Student: The target is a HEAT repeat domain-containing protein from Halopiger djelfimassiliensis.

Target sequence: IRDHISEQPPEKAADLYYGLIARGDDAYANRAFPVIAHHPDEKALHALLLCLWYDDPDLVPQALEVLRSLLETKPAFTENDQGFDQRKVLREIGNRIDSSEHPEIRIAAIETLADLEPADPSLVDRDHLIETIESALDDPDEDVRQAAGDALDRLE

Starting minibinder: MTFFEKFKEEVKEILEKNQDENSLKEFRKIYSKIMDELLDLILEADDEEDLDYYAEEMSDIIGYYYEVFMDVKEQIRRRRQ

Tutor: Every structure and outcome here is a computed prediction, untested by experiment.

Student: The first design has glutamine in place of the binder's Lys73, which rests against the target's Trp53. Does it bind worse?

Tutor: No, it is predicted to bind better, and becomes the working design. Gln73 also rests against Trp53, so the contacts don't explain the gain.

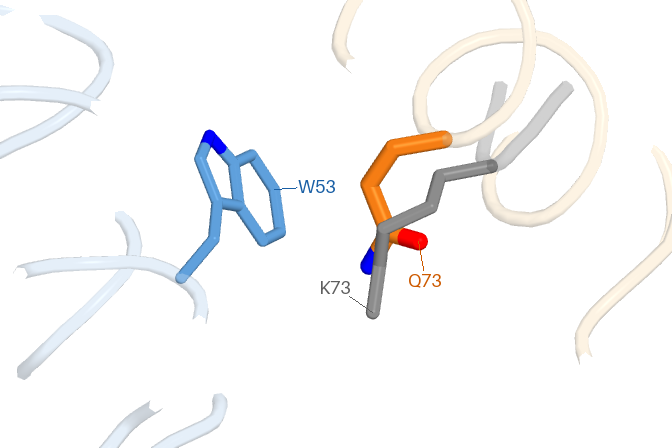
Glutamine in place of Lys73 beside Trp53, with the old side chain gray, the new one orange and target residues blue. Here and below, any dashes link polar atoms that lie close in one sampled model; the discussion ignores those that don't recur across predictions.

Student: I can only afford improvements. Does arginine in place of Tyr66, with valine in place of Gln73, qualify? Tyr66 touches the target's His46, Leu49 and Leu50, and Gln73 its Trp53.

Tutor: It doesn't; predicted binding falls. Those contacts persist, but Arg66 brings positive charge near the target's Lys88, as does the binder's Arg77 near Arg96. Repulsion may contribute, though neither substitution can be singled out.

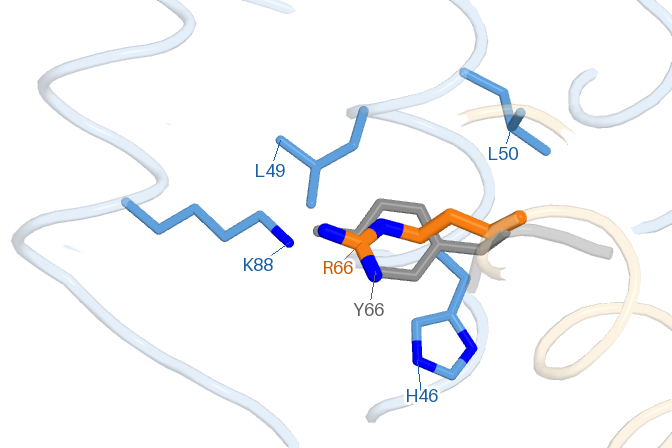
Arginine in place of Tyr66, with target His46, Leu49, Leu50 and Lys88.

Student: Is phenylalanine in place of Tyr66, on that same patch, likely to gain or lose affinity?

Tutor: Neither; predicted affinity holds, and tyrosine stays. Phe66 keeps the contacts and reaches the target's Trp53, suggesting that the hydroxyl is dispensable.

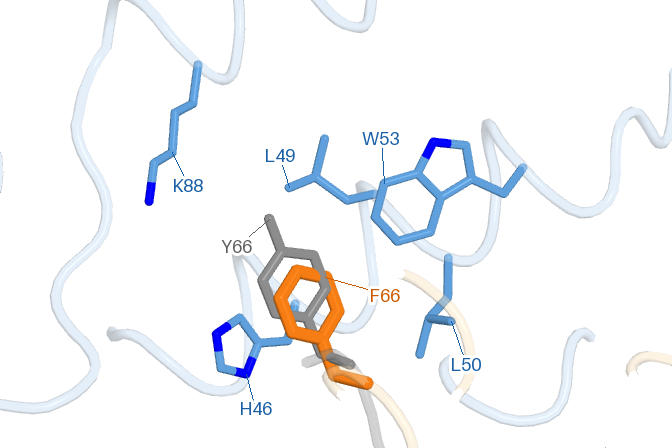
Phenylalanine in place of Tyr66, with target His46, Leu49, Leu50 and Trp53.

Student: What's the verdict on phenylalanine in place of Ile62, which touches the target's Tyr18?

Tutor: Favorable: stronger predicted binding, so we keep it. Phe62, on the binder's third helix, lies against the target's Gly19, Ala22, Lys43, His46 and Ala47. The small glycine and alanines probably leave a hollow that a ring fills better.

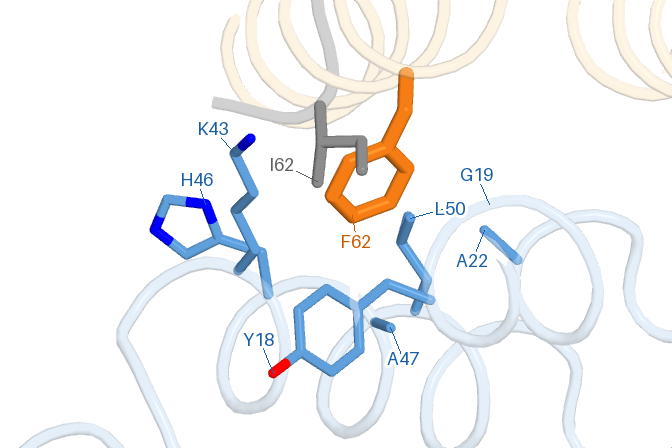
Phenylalanine in place of Ile62, with target Tyr18, Gly19, Ala22, Lys43, His46 and Ala47.

Student: Tyr64 has no lasting contact with the target. Is leucine in place of Tyr64 worse?

Tutor: No, it is predicted to be equivalent, and isn't adopted. Leu64 stays off the target too, which likely explains the indifference.

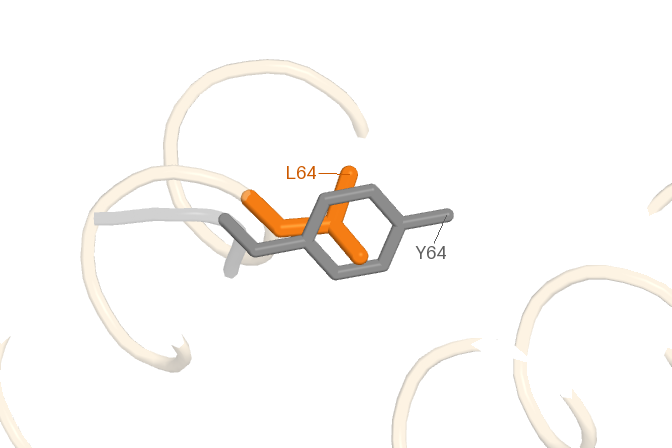
Leucine in place of Tyr64, with no target residue close enough to draw.

Student: Does tryptophan in place of Met58, with asparagine in place of Met70, earn a place in my budget? Met58 touches the target's Leu16 and Leu20, and Met70 its Leu50 and Trp53.

Tutor: It does; predicted binding rises, and both join the working design. Trp58 keeps the leucines, covers Gly19 and hydrogen-bonds to the target's Asp15 backbone. Asn70 gives up Leu50, keeps Trp53 and hydrogen-bonds to Lys88, with which the binder's Glu74 now forms a salt bridge. Broader packing and polar pairing could both help, but the credit can't be divided.

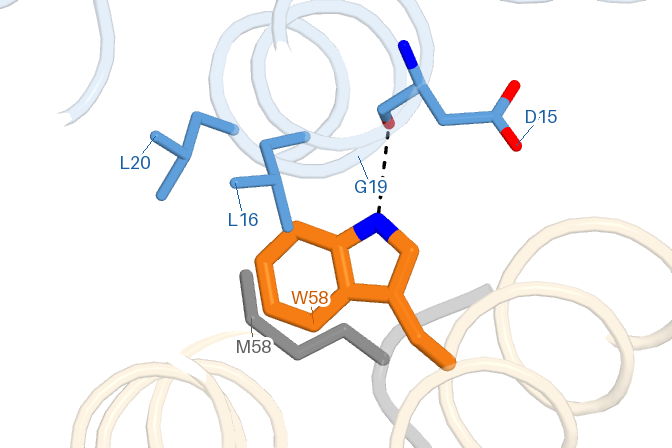
Tryptophan in place of Met58, with target Asp15, Leu16, Gly19 and Leu20.

Student: Asp36, on the binder's second helix, forms salt bridges with the target's Arg2 and Arg23, plus a backbone hydrogen bond to Arg2. Would glutamate in place of Asp36 gain or lose affinity?

Tutor: Probably neither, by prediction, so aspartate stays. Glu36 loses Arg2 but still pairs with Arg23, which may be enough.

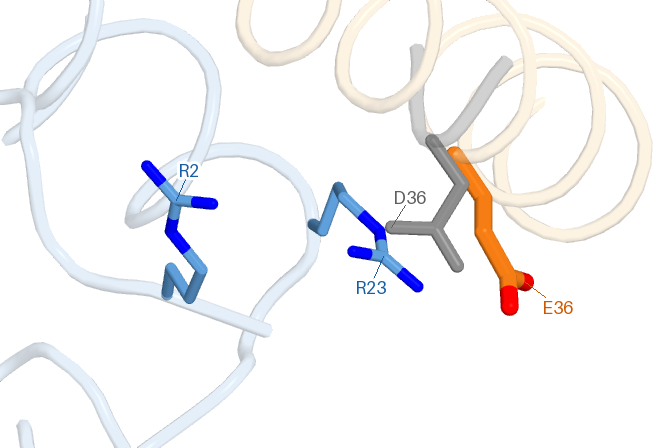
Glutamate in place of Asp36, with target Arg2 and Arg23.

Student: What's the verdict on histidine in place of Tyr66 and isoleucine in place of Gln73? Tyr66 now touches the target's His46, Leu49, Leu50 and Trp53, and Gln73 shares Trp53.

Tutor: Indifferent: no real predicted change, and neither is kept. His66 loses only Leu49, and Ile73 still meets Trp53. A smaller aromatic ring seems tolerable, at least in this pairing.

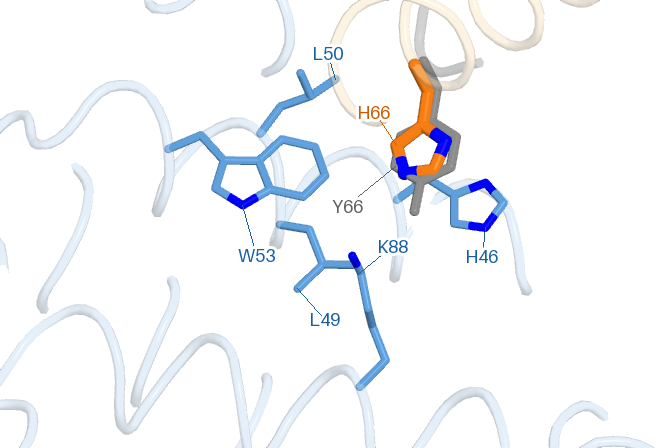
Histidine in place of Tyr66, with target His46, Leu49, Leu50 and Trp53.

Student: Starting from those same tyrosine contacts, is methionine in place of Tyr66 worse?

Tutor: Yes, it is predicted to be far worse. Met66 holds His46 and Leu50 but loses Leu49 and Trp53. The binder's Asn70 and Gln73 also leave Trp53, and Phe62 leaves His46. A flat ring may brace this region as a flexible chain cannot, which would fit the phenylalanine, histidine and arginine designs too.

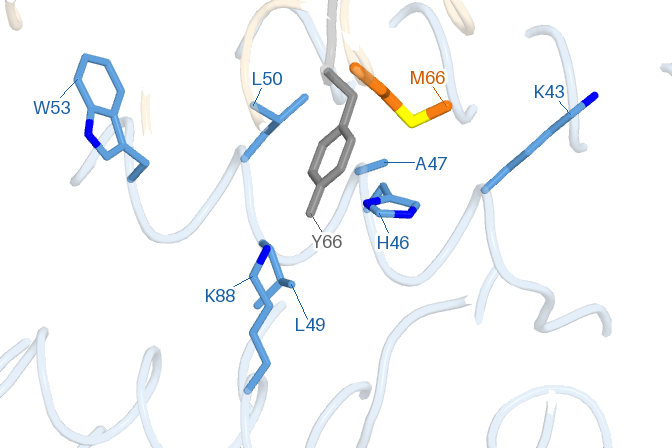
Methionine in place of Tyr66, with target His46, Leu49, Leu50 and Trp53.

Student: Does asparagine in place of Ser32, with glutamate in place of Asp40, qualify as an improvement? Ser32 touches the target's Arg23, and Asp40 forms a salt bridge with its Arg2.

Tutor: It doesn't; predicted binding is flat. Asn32 adds a hydrogen bond to the Arg23 backbone, while Glu40 loses steady contact with the target. The effects may cancel, or both may be small.

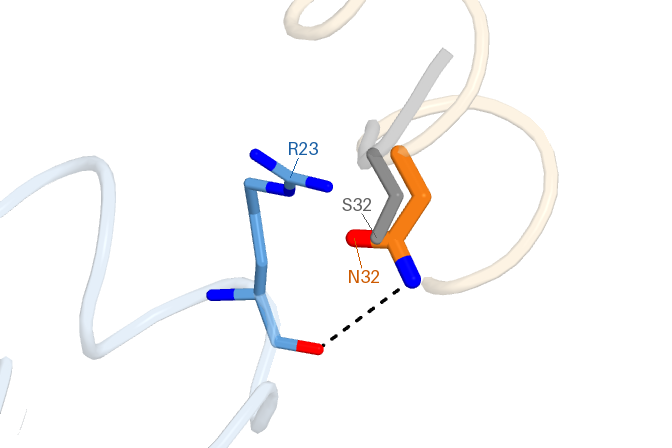
Asparagine in place of Ser32, with target Arg23.

Student: Glu74 forms salt bridges with the target's Lys88 and Arg91, but sits near its negative Glu92. How should aspartate in place of Glu74 affect affinity?

Tutor: Predicted affinity holds, and glutamate stays. The shorter Asp74 loses the bridges and remains near Glu92, while the binder's Arg77 no longer crowds the like-charged Arg91. That relief may compensate, or the bridges may be worth little.

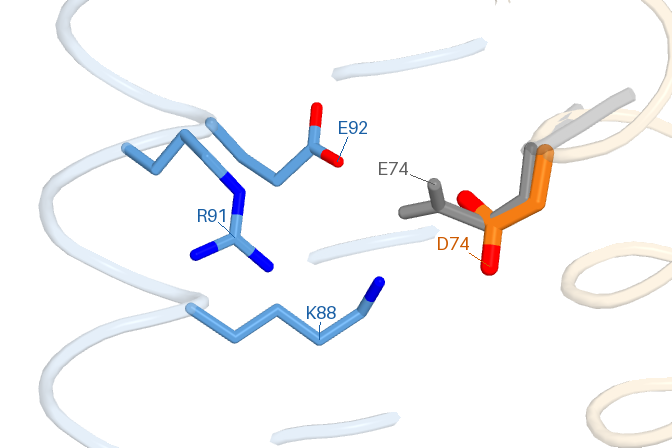
Aspartate in place of Glu74, with target Lys88, Arg91 and Glu92.

Student: What's the verdict on isoleucine in place of Met35 and glutamate in place of Asn70? Met35 grazes the target's Gly19 and Arg23; Asn70 touches its Trp53 and hydrogen-bonds to Lys88.

Tutor: Indifferent in the prediction, so we keep neither. Ile35 settles against Arg23. Glu70 retains Trp53 and forms a salt bridge with Lys88, but the binder's Glu74 loses its own, so this may be merely an exchange of partners.

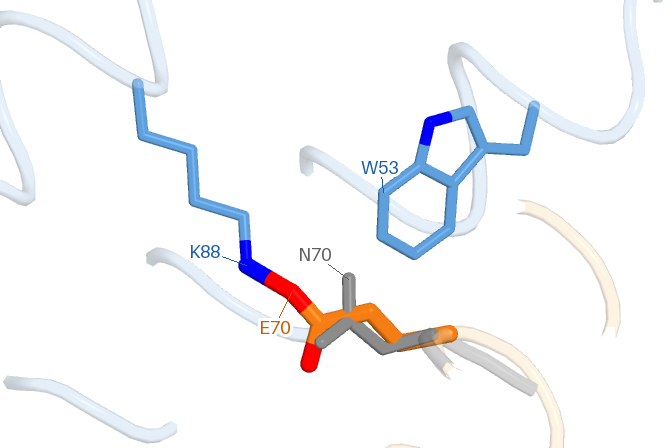
Glutamate in place of Asn70, with target Trp53 and Lys88.

Student: Phe62 now contacts the target's Tyr18, Ala22, Lys43, His46 and Ala47. Is aspartate in place of Phe62 worse?

Tutor: Yes, predicted binding weakens. Asp62 only brushes Gly19, and the binder's Trp58 loses the target's Leu20. A short, charged side chain probably leaves the hollow unfilled and is costly to shield from water.

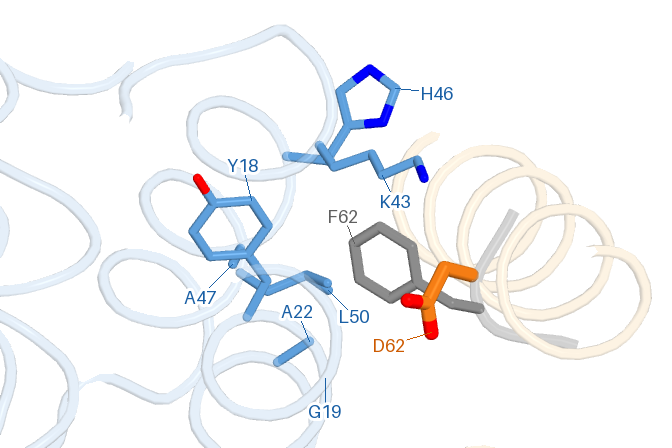
Aspartate in place of Phe62, with target Tyr18, Gly19, Ala22, Lys43, His46 and Ala47.

Student: Leu51 hardly reaches the target's Lys12. Is phenylalanine in place of Leu51 worth my budget?

Tutor: No; predicted binding is level. Phe51 meets the target's Gln8, and the binder's Glu48 pairs with Lys12, but these contacts seem too peripheral to matter.

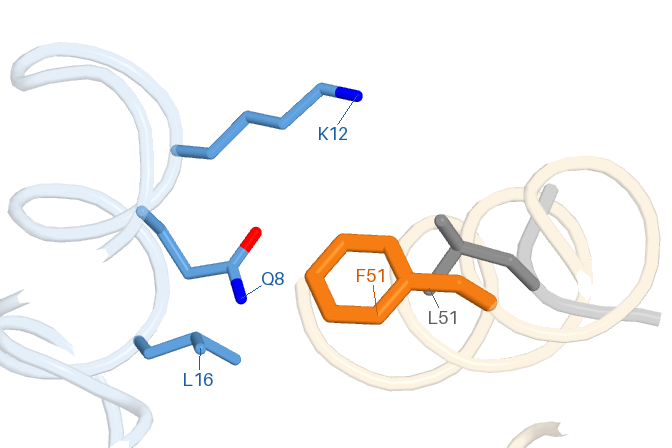
Phenylalanine in place of Leu51, with target Gln8, Lys12 and Leu16.

Student: Ile42 sits against the target's Leu16. Would leucine in place of Ile42 raise or lower affinity?

Tutor: Likely neither, the prediction says, so isoleucine stays. Leu42 only skims Leu16, suggesting that a snug fit isn't essential here.

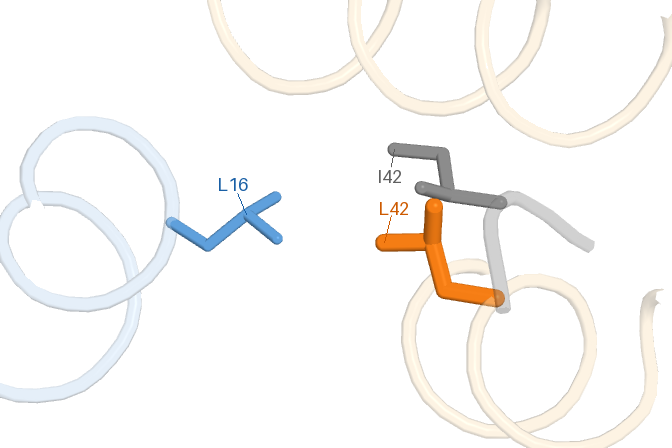
Leucine in place of Ile42, with target Leu16.

Student: And the verdict on valine in place of Ile42, at that same contact?

Tutor: Indifferent: predicted binding is unchanged, and valine isn't adopted. Val42 still meets Leu16, so the position appears to accept several aliphatic shapes.

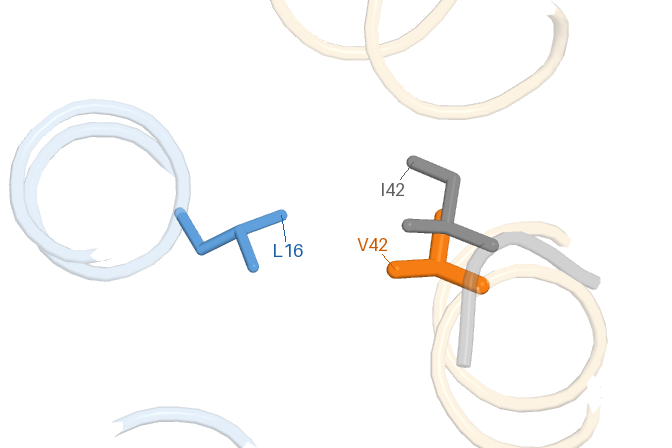
Valine in place of Ile42, with target Leu16.

Student: Which design comes out best, and what does this target want?

Tutor: The best carries Trp58, Phe62, Asn70 and Gln73. It is predicted to bind far better than the start, with a confidently modelled interface.

Final sequence: MTFFEKFKEEVKEILEKNQDENSLKEFRKIYSKIMDELLDLILEADDEEDLDYYAEEWSDIFGYYYEVFNDVQEQIRRRRQ

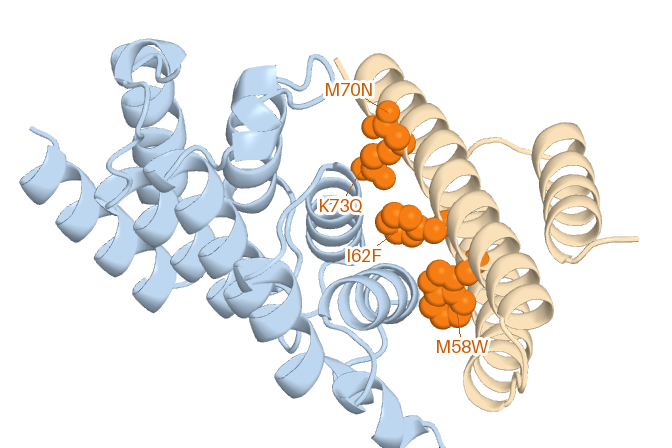
The final complex, with the target pale blue, the binder pale orange and side chains that differ from the start as orange spheres.

The predictions favor aromatic side chains along the binder's third helix: phenylalanine at 62, by the target's Ala22, His46 and Ala47, and a ring at 66, against its His46, Leu50 and Trp53. They also favor Trp58 over the target's Leu16, Gly19 and Leu20, together with a polar residue at 70 facing Lys88, though these arrived as a pair. Beside Trp53, glutamine at 73 is preferred to lysine.

The binder's second helix supplies acids for the target's Arg2 and Arg23 and an aliphatic side chain at 42 for Leu16, but conservative substitutions there make little predicted difference. The predictions argue against aspartate at 62, methionine at 66 and, less certainly, added positive charge near the target's Lys88.